# Antibody variants against a Lysobacter DUF4440 domain-containing protein

The target, a DUF4440 domain-containing protein from Lysobacter: MLAAVLALLSTACGRDPPEQRLRDSVTQFQAAIEQRDAPALQEWLAADFVGPEGLDREGARRLAVGSFLRYRQLGVTVGPLDIAMQPDHATVRFTAALTGGSGRPLPEAARLYEVETGWREEDGDWRMTSARWSAKL

The starting antibody Fv, with heavy (HC) and light (LC) chains each numbered sequentially: VH: QVQLVQSGAEVKKPGASVKVSCKASGYNFTTSGIHWVRQAPGQGLEWMGRILVKSGEAKYAPRLQDRVTMTRDTSTSTVYMELSSLRSEDTAVYYCARLVYVLDVYWGQGTTVTVSS VL: DVVMTQSPLSLPVTLGQPASISCKSSQSLVAFLGFIGLNWFQQRPGQSPRRLIYWASTRDSGVPDRFSGSGSGTDFTLKISRVEAEDVGVYYCMQNAQTPATFGQGTRLEIK

In silico complex, binder last:
């Protein structure tokens, strides 16, 4: 009994804790924005993703593509993550600072956001189920 | 292809109620809200309210909130707008619409409601 | 709520001549990453509204290039370079940057 239980626990220890894997997912999502990889961004979204006012998974992809066409480079700086873990989901809140590259500048009101995202673990991977944001003055 | 198909025209007497349906197809019905907008003859468009399909939560225009109710049936991908205590000024074409943040607006074909004695 | 104000409300135009419609919002319509939630719709007699322009200046699919939109922030313009008979109808500006979505009063375009 004890040896079999310890062996199962030992093999399970090969994965990072759920919260750390979520932090890694947020980092990879941020990198996909900076790499201008709209397909990768869409794959982080759950099939039932809900954004502001009717923005769904396909809408989010279209908004990302439109953003990459408008701005040659987008830098994203993410502040400290405030993560609330729940039994069947997690909420991640943070401030994001966005910068544009050369060419078209970002409007001042588009440079700093308060962001809240919802996440669900699906088949061992975190997927974003919701997002909302507001510009900070 | 996103489609919003509404129920047919209605003729009602003052004091009655009307319930208009809007059946959605071509997208994930539960990820989007449905708005209702009406247009009285010769007038502009008036926003009546919006229902979030997933939760069933609705927000109504303050001028109408005591008479309008919005509901949905996820099994049939249909939303409903009910307006009670009808008056002659409620004569209008009623539209359902799917609004997508800064991207799209999809309209139903409109439902004419006539309120007359 | 964001108030949308159109002018003129009535616009008689000679065939082949240009037309211009103004829309002013009570608040900025600049949304996420600088997208502008300002749309122009055409409503022909007896029909549902048809979108012409989104993001203030982007023509929707199938819209003739004689239609153009411009503006940013709170001041927007729809132009028709040469009016055709099929352009008769009512034109609305509409914002979808903030809830609730709100519409201008409409501009009735007629051939004189």
């Amino acid at each position: 009994m004890l040896a079999a239980v310890l062996a199962l626990l030992s093999t399970a220890c090969g994965r990072d804790p759920p919260e750390q894997r979520l932090r890694d997912s947020v980092t990879q999502f941020q990198a996909a924005i900076e790499q201008r990889d709209a397909p990768a961004l869409q794959e982080w979204l759950a099939a039932d993703f809900v954004g502001p006012e009717g923005l769904d998974r396909e809408g989010a992809r279209r908004l990302a593509v439109g953003s990459f066409l408008r701005y040659r480079q987008l830098g994203v700086t993410v502040g400290p993550l405030d993560i609330a873990m729940q039994p069947d989901h997690a909420t991640v809140r943070f401030t994001a600072a966005l910068t544009g590259g050369s060419g078209r500048p970002l409007p001042e009101a588009a440079r700093l956001y308060e962001v809240e995202t919802g996440w669900r673990e699906e088949d061992g991977d975190w997927r974003m189920t919701s997002a909302r944001w507001s510009a900070k003055l | 292809q996103v489609q919003l198909v509404q129920s047919g025209a209605e003729v009602k007497k003052p004091g009655a109620s009307v319930k208009v349906s809007c059946k959605a197809s071509g997208y994930n019905f539960t990820t989007s809200g449905i708005h209702w907008v009406r247009q009285a003859p010769g007038q502009g468009l008036e926003w009546m309210g919006r229902i979030l399909v997933k939760s069933g939560e609705a927000k109504y225009a303050p001028r109408l909130q005591d008479r309008v109710t919005m509901t949905r049936d996820t099994s049939t991908s249909t939303v409903y707008m009910e307006l009670s205590s009808l008056r002659s000024e409620d004569t209008a074409v009623y539209y359902c619409a799917r609004l997508v943040y800064v991207l799209d607006v999809y309209w139903g074909q409109g439902t004419t409601v006539t309120v007359s004695s | 709520d964001v108030v949308m104000t159109q002018s003129p409300l009535s616009l008689p135009v000679t065939l082949g001549q240009p037309a211009s419609i103004s829309c002013k919002s009570s608040q900025s319509l600049v949304a996420f990453l600088g997208f502008i939630g300002l749309n122009w719709f055409q409503q022909r007699p007896g029909q549902s509204p048809r979108r012409l322009i989104y993001w203030a200046s982007t023509r929707d699919s199938g819209v003739p290039d004689r239609f153009s939109g411009s503006g940013s922030g709170t001041d927007f313009t729809l132009k028709i370079s040469r009016v055709e008979a099929e352009d008769v109808g009512v034109y609305y500006c509409m914002q979808n940057a903030q809830t609730p979505a709100t519409f201008g009063q409409g501009t009735r375009l007629e051939i004189k």

All structures and outcomes here came from computer predictions, not laboratory measurements.

## Step 1: HC Ser32→Val and HC Tyr101→Asn

Honestly, this double mutant looked like a big step backward in the prediction. HC Tyr101 had rested against target Pro52, Glu53, Leu63 and Trp133, while HC Ser32 only grazed target Gly54. The variant could not be placed reliably and was dropped. Losing the broad aromatic ring was a plausible cause, though neither replacement was tested alone.

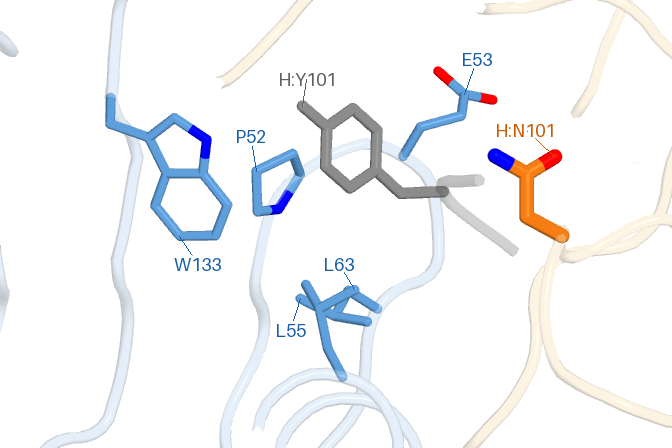
HC Tyr101→Asn overlaid on the earlier pose, with the old side chain gray, the new one orange, and target Pro52, Glu53, Leu63 and Trp133 blue. Here and below, any dashes link polar atoms that lie close in one sampled model; the text counts only contacts that most of the models share.

## Step 2: HC Thr30→Ile

Predicted binding with HC Thr30→Ile improved, making this the working design. Neither side chain touched the target consistently. HC Lys54 gained a hydrogen bond to the backbone of target Asp48, so the benefit may have been indirect.

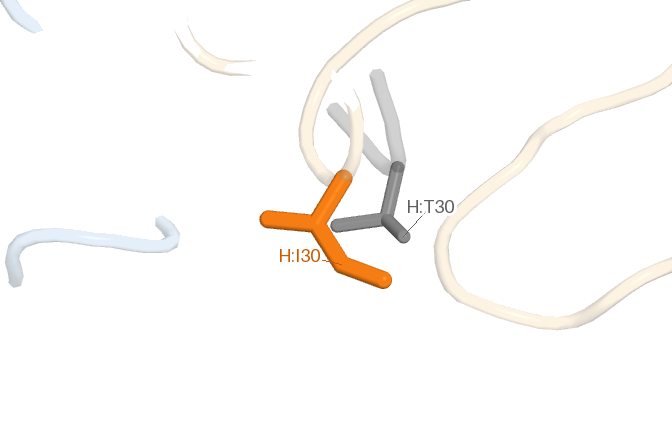
HC Thr30→Ile, with no target residue near enough to show.

## Step 3: HC Val100→Gln

Incorporating HC Val100→Gln was predicted to reduce affinity. Valine had packed against target Leu55, whereas glutamine hydrogen-bonded to target Asp56 and the Gly54 backbone. HC Leu103 also lost contact with target Arg62, as did LC Phe35 with target Arg70. The new polar bonds apparently did not repay the lost packing, and valine stayed.

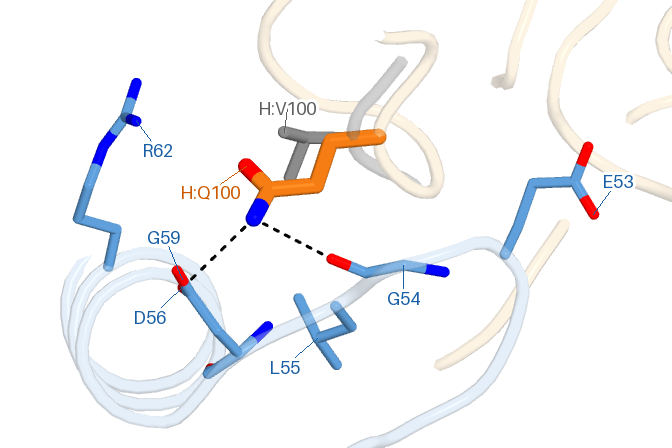
HC Val100→Gln beside target Gly54, Leu55 and Asp56.

## Step 4: HC Lys54→Ile

The HC Lys54→Ile mutant looked like a setback in the model. Lysine had formed a salt bridge with target Asp48 and a hydrogen bond to its backbone. Uncharged isoleucine merely brushed target Val50, probably too little in exchange, so lysine was retained.

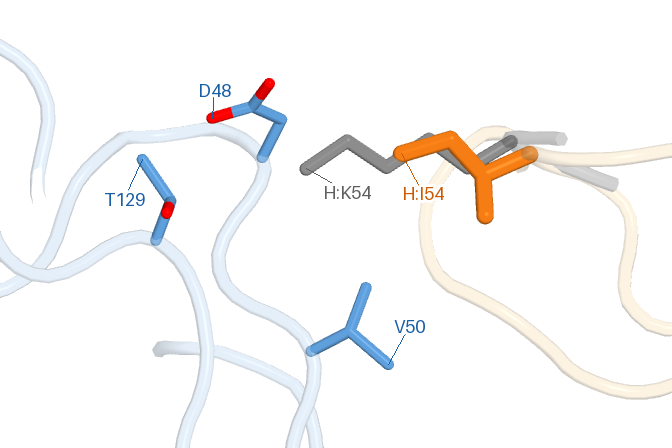
HC Lys54→Ile near target Asp48, Val50 and Thr129.

## Step 5: HC Asp104→Gly and LC Leu33→Ser

Computed binding with this pair worsened sharply. HC Asp104 had formed a salt bridge with target Arg62, and LC Leu33 had made backbone hydrogen bonds to target Tyr71 and Tyr113. No dependable complex emerged, and the pair was discarded. Glycine removed the charge and serine may have unsettled the LC loop, so either could have been responsible.

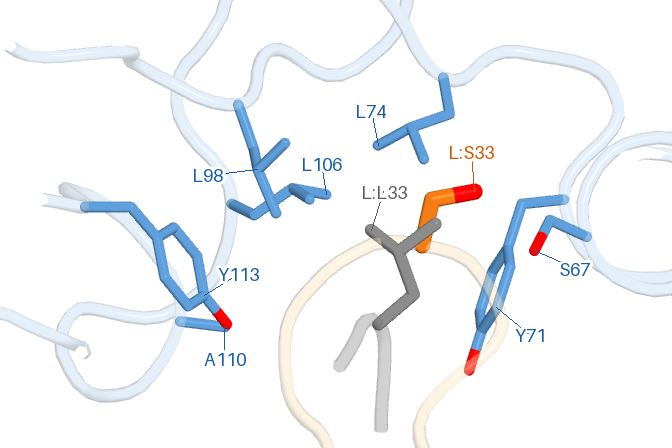
LC Leu33→Ser among target Tyr71, Leu98 and Tyr113.

## Step 6: HC Leu99→Thr and LC Gly34→Asp

Incorporating these replacements was expected to cut affinity severely, and neither was kept. HC Leu99 had only skimmed target Glu53 and Gly54, while the LC Gly34 backbone had hydrogen-bonded to target Arg70. The loop may have needed glycine's unusual backbone freedom, but the variant's placement was too uncertain to tell.

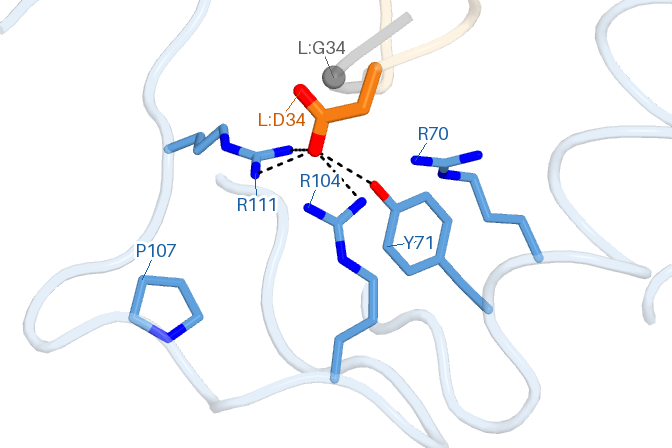
LC Gly34→Asp near target Arg70 and Tyr71.

## Step 7: HC Leu99→Ala and LC Ala31→Lys

This mutant looked far worse in the prediction and was set aside. HC Leu99 had made only glancing contact, as had LC Ala31 with target Tyr113, yet the variant found no convincing fit. Those contacts did not explain the loss. Leucine may have supported its own loop, although it was never changed alone.

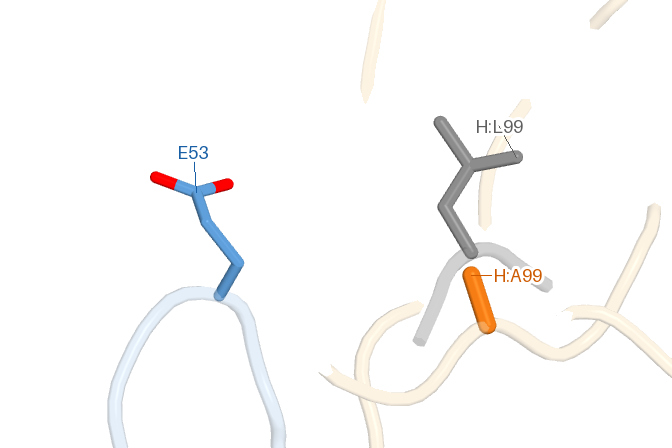
HC Leu99→Ala beside target Glu53.

## Step 8: LC Phe32→Asn

Modelled binding with LC Phe32→Asn fell steeply. The phenylalanine had nestled against target Leu63, Tyr113 and Trp133, and with asparagine the antibody had no reliable position. As a lone replacement, this suggested that a small polar amide was a poor match for that hydrophobic patch. Phenylalanine stayed.

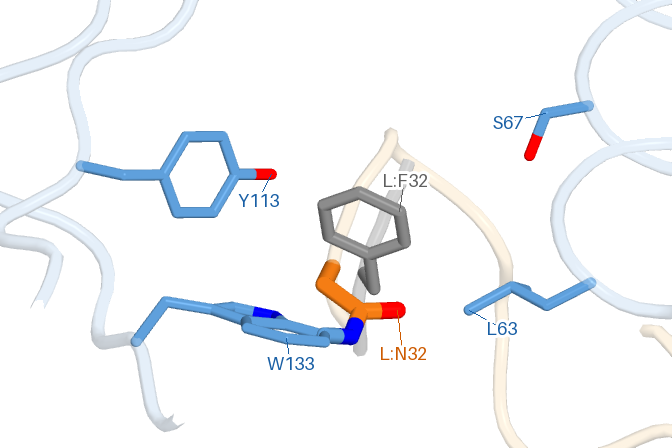
LC Phe32→Asn facing target Leu63, Tyr113 and Trp133.

## Step 9: HC Tyr101→Phe and LC Phe32→His

Introducing this pair was predicted to reduce affinity greatly, leaving the working design unchanged. Both original rings had leaned on target Leu63 and Trp133, and HC Tyr101 had also hydrogen-bonded to that tryptophan. The variant gave no trustworthy complex. Aromatic character alone seemed insufficient, with the missing hydroxyl and the more polar histidine both possible causes.

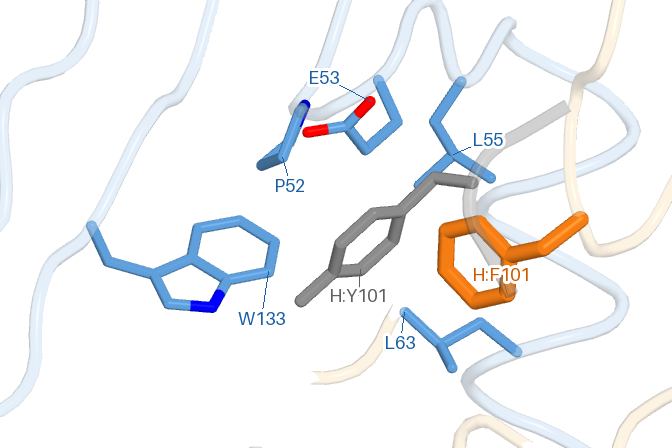
HC Tyr101→Phe near target Pro52, Leu63 and Trp133.

## Step 10: HC Asn28→Ile and HC Val102→Leu

Honestly, this mutant looked like an improvement in the model, and it became the working design. HC Asn28 had hydrogen-bonded to the backbone of target Ala47, whereas isoleucine packed against that small nonpolar residue. HC Val102 had grazed target Leu63, and leucine made no lasting contact.

Elsewhere, HC Leu103 reached target Leu63 and HC Arg98 bonded to the target Gly54 backbone, while HC Lys54 lost its salt bridge and hydrogen bond to target Asp48. The added packing may have outweighed those losses, but neither replacement could be credited separately.

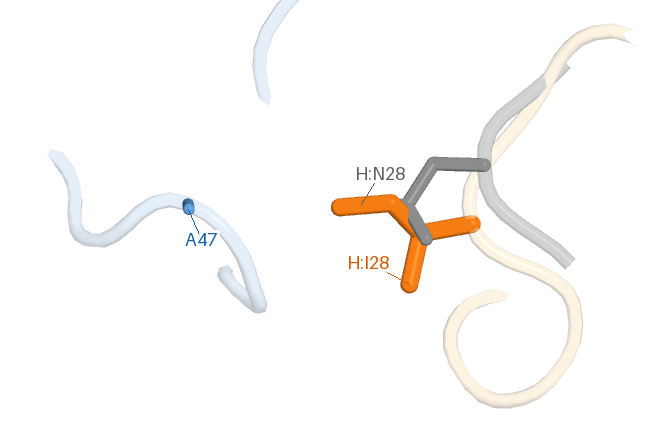
HC Asn28→Ile beside target Ala47.

## Step 11: HC Ser32→Asn and HC Leu103→Ser

Predicted binding with these replacements worsened drastically, and both were dropped. HC Leu103 had lain along a target helix at Gly59, Arg62 and Leu63, while HC Ser32 hardly met target Gly54. The variant could not be positioned with confidence. Serine was probably too small and polar to cover the helix, though enlarging HC Ser32, as in step 1, may also have hurt.

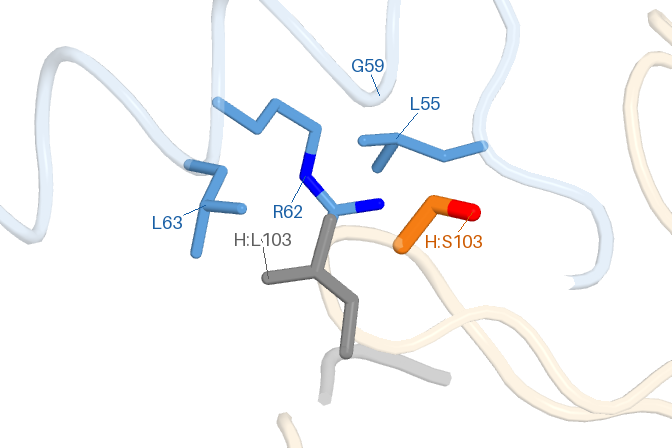
HC Leu103→Ser overlaid on the earlier pose, with target Gly59, Arg62 and Leu63.

## Step 12: HC Tyr101→Phe and LC Ala101→Val

Incorporating this pair lowered the expected affinity, so it was not kept. HC Phe101 preserved tyrosine's packing against target Pro52, Glu53 and Leu55 and its backbone hydrogen bond to Glu53, but lost target Trp133. Neither residue at LC position 101 engaged the target steadily. The hydroxyl may have helped seat the ring, although the second replacement and shifts elsewhere blurred that reading.

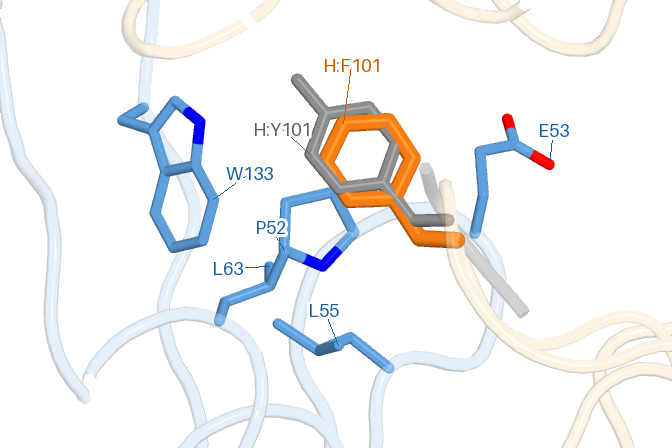
HC Tyr101→Phe with target Pro52, Glu53, Leu55 and Trp133.

## Step 13: HC Gly33→Ala and HC Ala58→Thr

This mutant looked like a step forward in the prediction and became the working design. HC Ala33 packed against target Glu53, where glycine had made no steady contact, while HC position 58 stayed out of the interface. Target Glu53 also traded a hydrogen bond from HC His35 for a salt bridge with HC Arg50.

That trade had appeared in step 12 as well, so the added methyl group seemed the likelier explanation, though it was not tested alone.

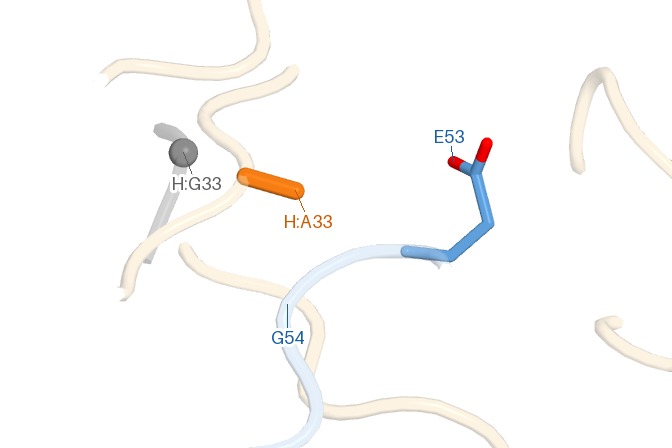
HC Gly33→Ala beside target Glu53 and Gly54.

## Step 14: HC Arg98→Ile and LC Leu33→Thr

Computed binding with this pair was much weaker, and neither replacement was adopted. HC Arg98 had formed a salt bridge with target Asp56, and LC Leu33 had held target Tyr71 and Tyr113 through backbone hydrogen bonds. No credible complex remained. The lost charge, a loop distorted by branched threonine, or both could have been the cause.

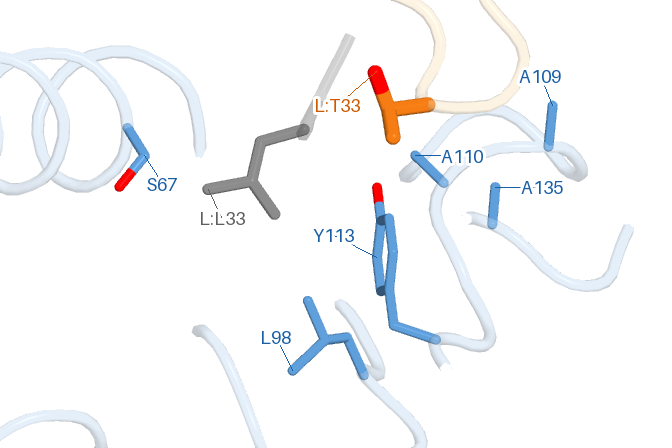
LC Leu33→Thr overlaid on the earlier pose, near target Leu98, Ala110 and Tyr113.

## The final design and what the target wanted

The best design came from step 13 and carried HC Asn28→Ile, Thr30→Ile, Gly33→Ala, Ala58→Thr and Val102→Leu. It ranked far above the start, with a confidently predicted interface.

Its sequence: VH: QVQLVQSGAEVKKPGASVKVSCKASGYIFITSAIHWVRQAPGQGLEWMGRILVKSGETKYAPRLQDRVTMTRDTSTSTVYMELSSLRSEDTAVYYCARLVYLLDVYWGQGTTVTVSS VL: DVVMTQSPLSLPVTLGQPASISCKSSQSLVAFLGFIGLNWFQQRPGQSPRRLIYWASTRDSGVPDRFSGSGSGTDFTLKISRVEAEDVGVYYCMQNAQTPATFGQGTRLEIK

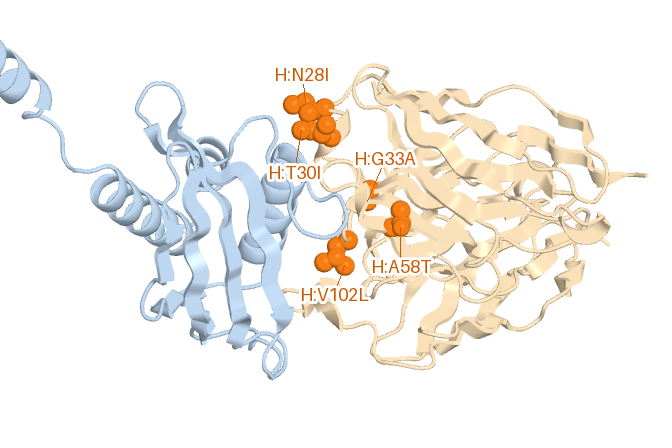
The final complex, with the target pale blue, the antibody pale orange and side chains differing from the start as orange spheres.

The predictions favored aromatic rings against target Trp133: phenylalanine at LC position 32 and, less conclusively, tyrosine at HC position 101. Around them, nonpolar HC Val100 covered target Leu55, while HC Leu103 and LC Phe35 covered the helix bearing target Leu63. Extra packing from HC Ile28 and HC Ala33 accompanied predicted gains.

The preferred design also matched charges, pairing HC Arg50, Arg98 and Asp104 with target Glu53, Asp56 and Arg62, respectively. It kept LC Leu33 and Gly34 for backbone hydrogen bonds, and retained HC Leu99.

The clearest things to avoid were polar amides at LC Phe32 or HC Val100, and isoleucine at HC Lys54. Paired replacements also argued, less directly, against shrinking the hydrophobic side chains or removing the charges of HC Arg98 and Asp104.